A tyrosine on a surface helix of dihydrofolate reductase, from a bacterium of the Terrabacteria group, lies amid a site bordered by lysines and an arginine. An 89-residue minibinder is modelled against it. None of the binders has been made or assayed, and all structures and effects on binding are predictions.

Target sequence: MISMIWAMDESNLIGKDNKMPWHIKEDLIYYKNTTKNHNVLMGYNNYLSMCEYYKERPFPYFHTYVLTHNEINDSRVSRINKLEDALKIDDLFIVGGATVYKQFFPFADKLYISYIKGVHEGDTYIDFLNLNEFELESLKETELVKYTIYRRKK

Starting binder: NSAEQFAYTFLILLVDDEDDIDILEKTIPEIKREIRGRGNPGGEEARQRIAEMLREAVAKYDIDLDEKQIEELAEVVQRYLVQDALENQ

Predicted starting complex, target first:
Amino acid sequence: MISMIWAMDESNLIGKDNKMPWHIKEDLIYYKNTTKNHNVLMGYNNYLSMCEYYKERPFPYFHTYVLTHNEINDSRVSRINKLEDALKIDDLFIVGGATVYKQFFPFADKLYISYIKGVHEGDTYIDFLNLNEFELESLKETELVKYTIYRRKK
Amino acid sequence: NSAEQFAYTFLILLVDDEDDIDILEKTIPEIKREIRGRGNPGGEEARQRIAEMLREAVAKYDIDLDEKQIEELAEVVQRYLVQDALENQ
């Protein structure tokens, strides 16, 4: 099973200068709890961001994969050069960024999409989203966030 | 303030228990008041005082952080306080 998880605002914005454009504690905790102890795959810039926050501490994942041609000297992660090698990984969460989401979208079985209220300034957007082949599995709305889970039909 | 957002995000990612996150989030404004009363927020004396105040909260509330994690959080909080001081001059 391949899942994807992201948060975007009302304009489909997901990033600004390789960082989240907002600070919404409940969504960050939701992301942390949803991905914890799963296999995850990320792009190189997300890996660098993870290193800024975790320093030398272990990542909270069962196994961490980085899709990149860049060399990585870090025992916490496994580098993957080709998307095809990731398609065999069971119980995998795609955690960004925008290019990696776009590459994996055709293969995604589940989408965890947090809709952040409002419009923000930024530079990185989801431009590929098509939910026609998905059905809504779960919806929970708070004052700040609408949490959705979509599952691919059949 | 990007350093402020980084510090609070760092804290949320560092600490597992939501109640402990709340406690430490409330501790940061207390640290800010203490450090502003002492002069240079970017010095080693300020960093040691920030770490001491975090350590006191961790001990008081039995928060699951070790000394290295406390020191890392102190460094991140200090970076925020320096940026805050420069912007409010």

That tyrosine is the target's Tyr53. Binder helix 1 runs across it and the target's Leu28, helix 2 faces the target's Lys25 and Ile29, and helix 4 faces its Lys55 and Arg57. Each step makes substitutions in the running best, initially the starting binder, and is compared with it.

The first step puts alanine in place of Leu86, and the design ranks higher. Neither side chain at this helix 4 position keeps contact with the target, so the interface offers no explanation. Ala86 is carried forward.

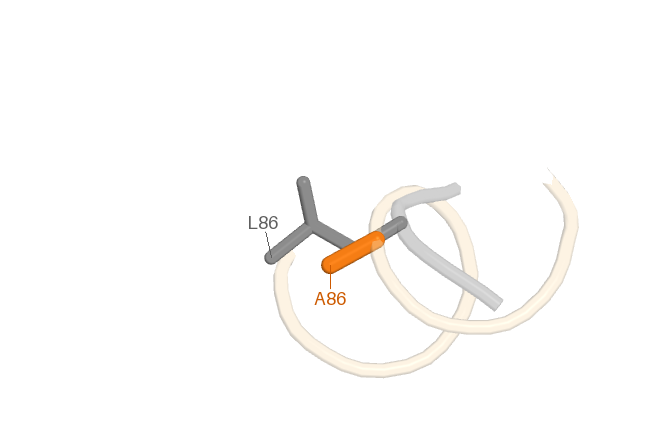
Alanine in place of Leu86, with no target residue in range; close-ups show old side chains in gray, new ones in orange and target residues in blue. Throughout, dashed lines are the polar contacts of just the one model drawn; the text goes by what most predictions agree on, which may be fewer bonds.

Glycine in place of Phe6 is predicted to weaken binding greatly. The helix 1 phenylalanine rests against the target's Glu52 and Tyr53, whereas glycine only grazes Tyr53, and the binder's Gln5 loses its hydrogen bond to the target's Met20 backbone. Removing the ring probably costs both buried surface and helix stability. Phe6 stays.

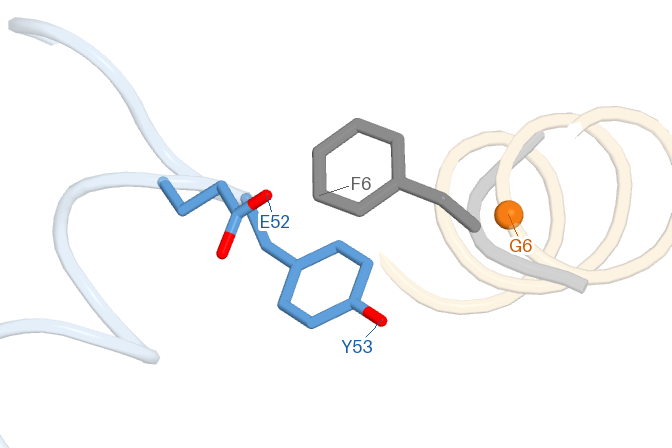
Glycine in place of Phe6, beside the target's Glu52 and Tyr53.

With tryptophan in place of Phe6, methionine in place of Leu13 and serine in place of Asp16, predicted affinity falls steeply. Trp6 and Met13 keep their predecessors' packing partners, Met13 adds a backbone hydrogen bond to the target's Tyr54, and loop position 16 remains peripheral. However, the binder's Gln5 lets go of the target's Met20 and Trp22 backbone, and its Phe10 leaves the target's Lys55. Helix 1 may sit differently, though no single substitution can be blamed. None is kept.

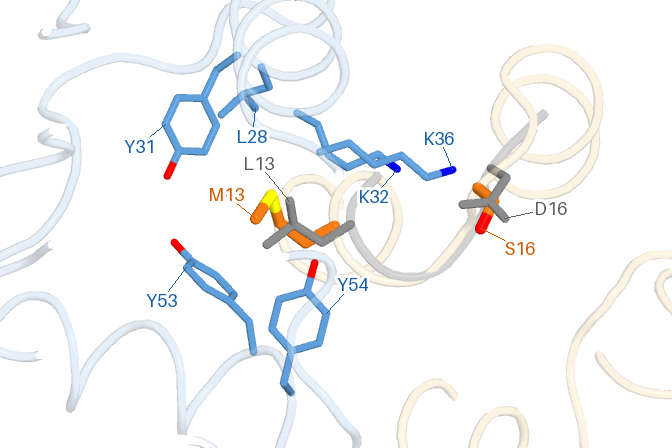
Methionine in place of Leu13 and serine in place of Asp16, near the target's Lys32, Lys36, Tyr53 and Tyr54.

Glutamate in place of Asp19 leaves the ranking about level. This helix 2 position keeps its charge and has no lasting target contact in either form, so the running best stands.

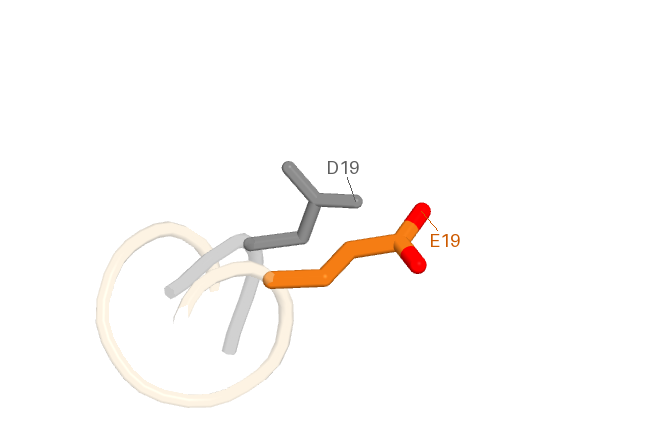
Glutamate in place of Asp19, with no target residue nearby.

The next step combines tryptophan in place of Phe10, isoleucine in place of Val15 and tryptophan in place of Glu72, and ranks lower. Trp10 keeps the target's Tyr53 but loses Lys55, while Ile15 preserves a backbone hydrogen bond to the target's Lys32. On helix 4, Trp72 spreads over the target's Tyr53, Tyr54, Lys55 and Arg57 but gives up the salt bridge to Arg57. Extra packing may be a poor exchange for that charge pair. The set is dropped.

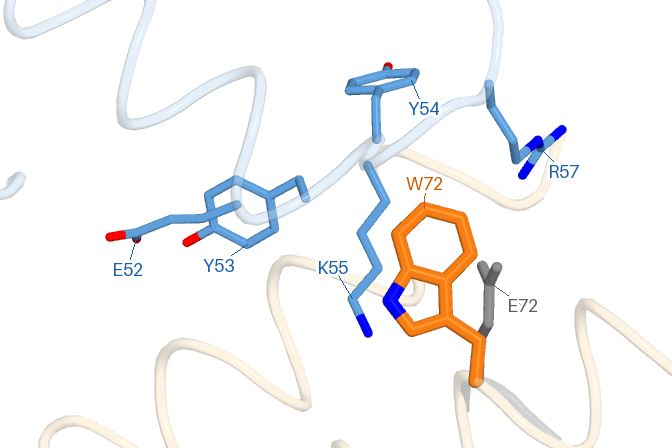
Tryptophan in place of Glu72, with the target's Tyr53, Tyr54, Lys55 and Arg57.

Asparagine in place of Ile12, aspartate in place of Leu13 and glutamate in place of Asp16 make the design far less likely to bind, by the model. No reliable pose emerges. Ile12 had packed against the target's Lys25 and Leu28, and Leu13 against its Tyr53 and Tyr54, so polar groups here plausibly shed water with little in return. The running best is unchanged.

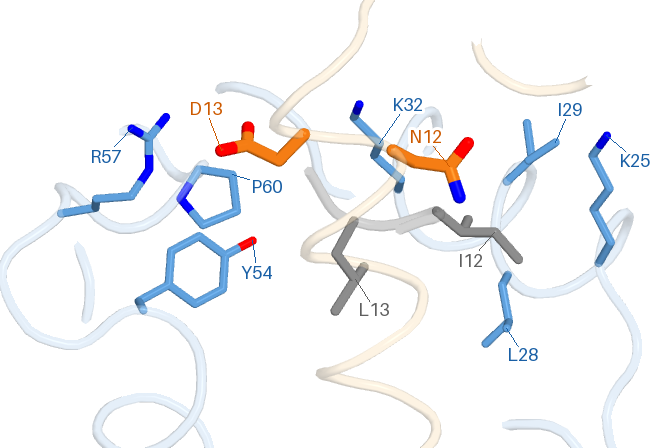
Asparagine in place of Ile12 and aspartate in place of Leu13, near the target's Leu28, Lys32 and Tyr54.

Predicted affinity holds roughly steady with glycine in place of Asn40. Neither residue in this binder loop engages the target, and the substitution is not adopted.

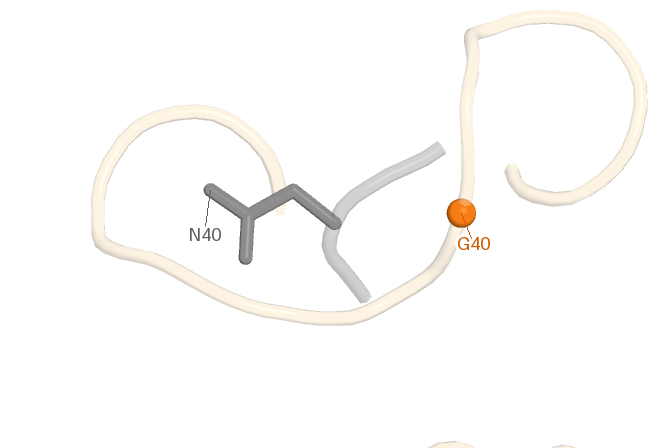
Glycine in place of Asn40, with the old binder laid onto the new pose and no target residue in range.

Valine in place of Phe6, aspartate in place of Ile12 and arginine in place of Asp22 together rank far lower. The model cannot place this binder with confidence. The substitutions remove the ring beside the target's Tyr53, put a charge by its Leu28 and reverse a charge that paired with its Lys25. Any of these could matter, and all are discarded.

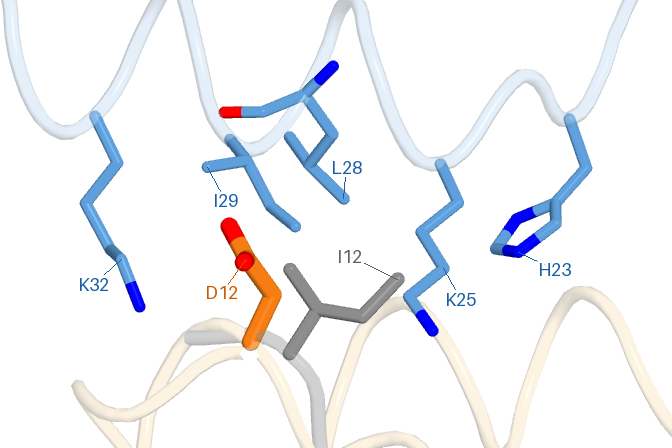
Aspartate in place of Ile12, laid onto the earlier pose near the target's Lys25, Leu28 and Ile29.

Serine in place of Gln5, tyrosine in place of Phe6 and serine in place of Asp22 are predicted to weaken binding. Tyr6 keeps its packing and adds hydrogen bonds to the target's Lys55 and Glu52 backbone. Yet the short Ser5 loses the bonds to the target's Met20 and Trp22 backbone and scarcely reaches His23, while Ser22 reduces the salt bridge with the target's Lys25 to a hydrogen bond. The losses appear to outweigh the gains, and the set is rejected.

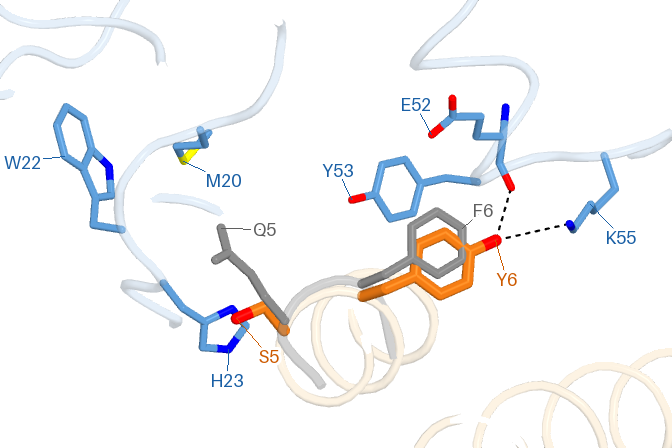
Tyrosine in place of Phe6 and serine in place of Gln5, with the target's Met20, Trp22, His23, Glu52 and Lys55.

Phenylalanine in place of Thr9 sends predicted affinity sharply down. This helix 1 threonine hydrogen-bonds to the target's His23 while touching Leu28 and Tyr53. The ring contacts all three, plus Met20, but cannot form that bond, suggesting that a small polar side chain suits this spot. Thr9 remains.

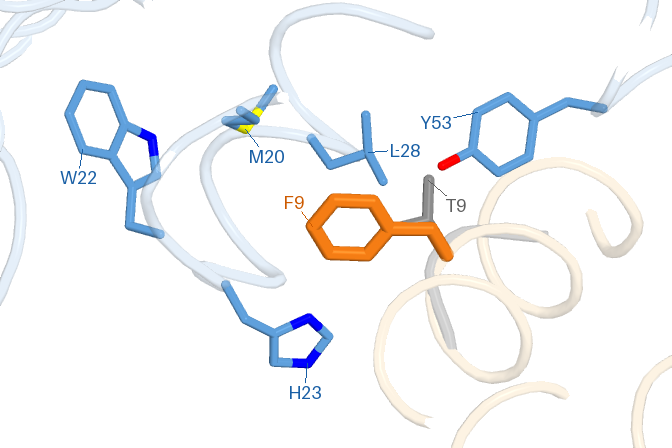
Phenylalanine in place of Thr9, among the target's Met20, His23, Leu28 and Tyr53.

With tryptophan in place of Ile21, the design ranks much lower. The helix 2 isoleucine only brushes the target, whereas tryptophan leans on its Lys25, and the binder's Asp16 gains a salt bridge to the target's Lys32. Meanwhile the binder's Glu18 leaves the target's Ile29, and Gln5 again loses its hold on the target backbone. The bulk may shift the whole binder, and Ile21 is retained.

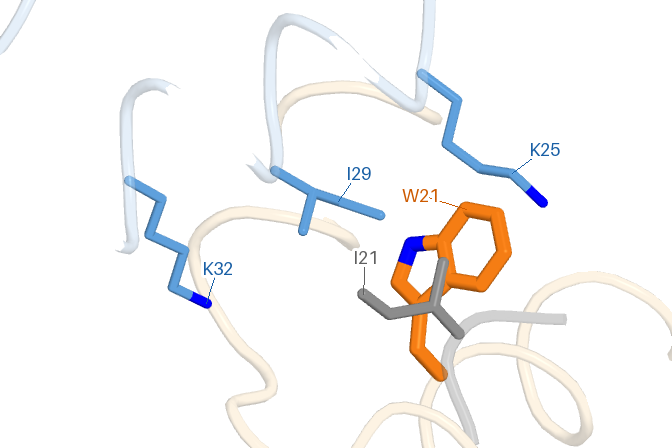
Tryptophan in place of Ile21, facing the target's Lys25, Ile29 and Lys32.

Leucine in place of Thr9, aspartate in place of Glu25 and tyrosine in place of Glu72 are predicted to weaken binding severely. The pose becomes too uncertain for contacts to be read. Leucine cannot hydrogen-bond to the target's His23, tyrosine cannot form a salt bridge with its Arg57, and aspartate has less reach toward its Lys25. Their separate effects are unknown, and none is kept.

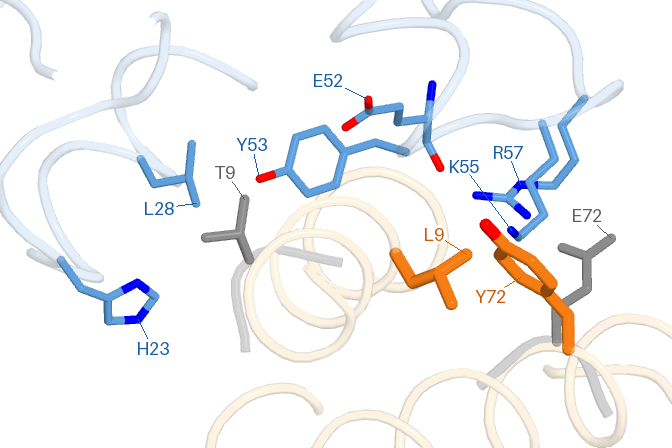
Tyrosine in place of Glu72 and leucine in place of Thr9, laid onto the earlier pose near the target's His23, Tyr53 and Arg57.

Lysine in place of Arg79 ranks about the same. The helix 4 arginine lies near the like charge of the target's Lys55, while the lysine makes no persistent contact. Easing that encounter brings no evident benefit, so Arg79 stays.

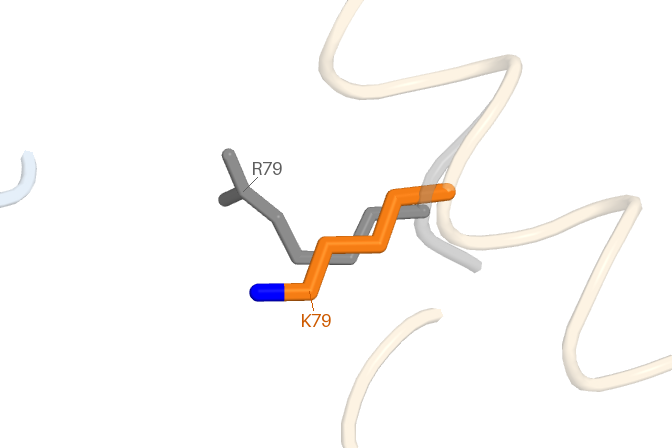
Lysine in place of Arg79, with no target residue close enough to draw.

With tryptophan in place of Phe10, methionine in place of Gln69 and aspartate in place of Glu72, predicted affinity rises. Trp10 lies on the target's Tyr53 but leaves Lys55, and Met69, like the glutamine, only skims the target's Arg57. Asp72 forms salt bridges with both Lys55 and Arg57, where glutamate bridged only Arg57. The binder's Glu75 also pairs with Lys55, and its Arg79 no longer crowds that residue. The binder's Leu14 gains packing on the target's Tyr53 and Tyr54, as Leu13 loses it on Tyr54. Since Trp10 also appeared in a lower-ranked design, better charge pairing is a plausible cause, though nothing isolates it. All three substitutions join the running best.

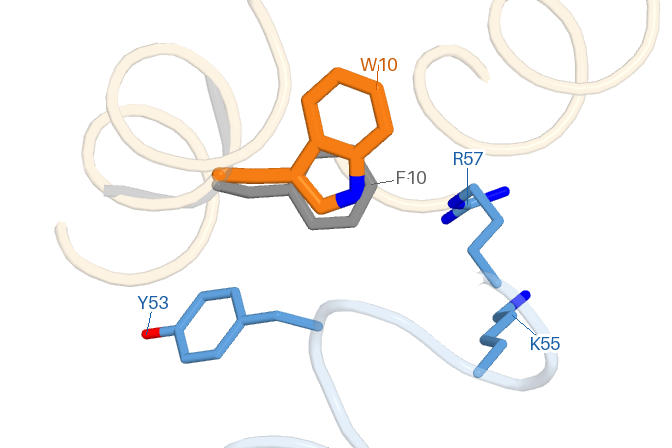
Tryptophan in place of Phe10, beside the target's Tyr53, Lys55 and Arg57.

Alanine in place of Leu14 makes the design much less likely to bind, by the model. At the end of helix 1, leucine nestles against the target's Tyr53, Tyr54 and Arg57, and alanine holds none of them. A new hydrogen bond from the binder's Trp10 to the Tyr53 backbone apparently cannot compensate. Leu14 stays.

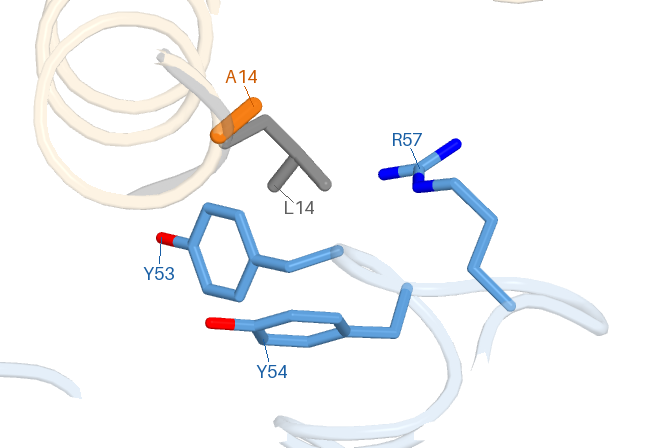
Alanine in place of Leu14, opposite the target's Tyr53, Tyr54 and Arg57.

Valine in place of Ile12, arginine in place of Asp22 and lysine in place of Glu25 rank far lower. Val12 keeps its contacts with the target's Leu28 and Lys32 but trades Lys25 for Ile29. Both helix 2 salt bridges to the target's Lys25 vanish as the acids become bases. That reversal is the likelier cause, although valine may contribute. The set is dropped.

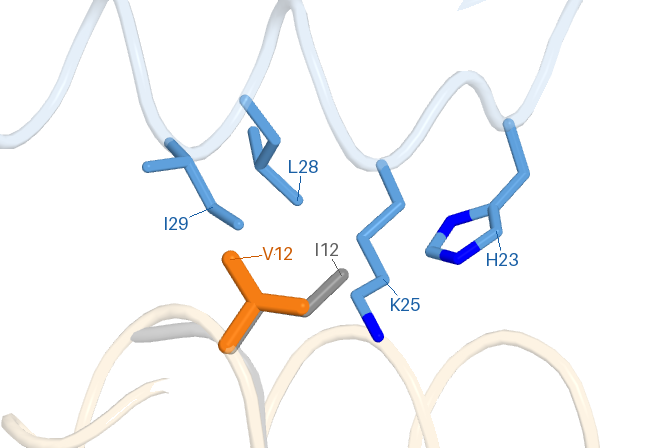
Valine in place of Ile12, with the target's Lys25, Leu28 and Ile29.

The best design overall carries Trp10, Met69, Asp72 and Ala86. It ranks far higher than the starting binder, and its interface is predicted with confidence.

Final binder: NSAEQFAYTWLILLVDDEDDIDILEKTIPEIKREIRGRGNPGGEEARQRIAEMLREAVAKYDIDLDEKMIEDLAEVVQRYLVQDAAENQ

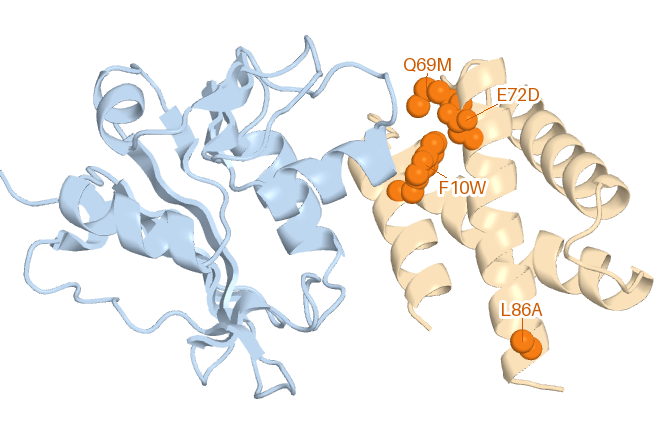
The final complex, with the target in pale blue, the binder in pale orange and the side chains that differ from the start as orange spheres.

Against this target, the predictions favor a hydrophobic helix face over the target's Leu28, Tyr53 and Tyr54, built from the binder's Phe6, Ile12, Leu13, Leu14 and an aromatic residue at position 10. Beside it they favor polar anchors: the binder's Gln5, long enough to reach the target's Met20 and Trp22 backbone, and its small Thr9, bonded to the target's His23. At the flanks they favor acids, with binder positions 22 and 25 facing the target's Lys25, and 72 and 75 facing its Lys55 and Arg57.

The single substitutions argue against stripping the side chain at binder positions 6 or 14, or adding a large ring at 9 or 21. The combined ones argue, less firmly, against polar residues at 12 and 13, bases at 22 and 25, and aromatics at 72. A design that touches more of the target often ranks lower when it gives up a hydrogen bond or salt bridge to do so.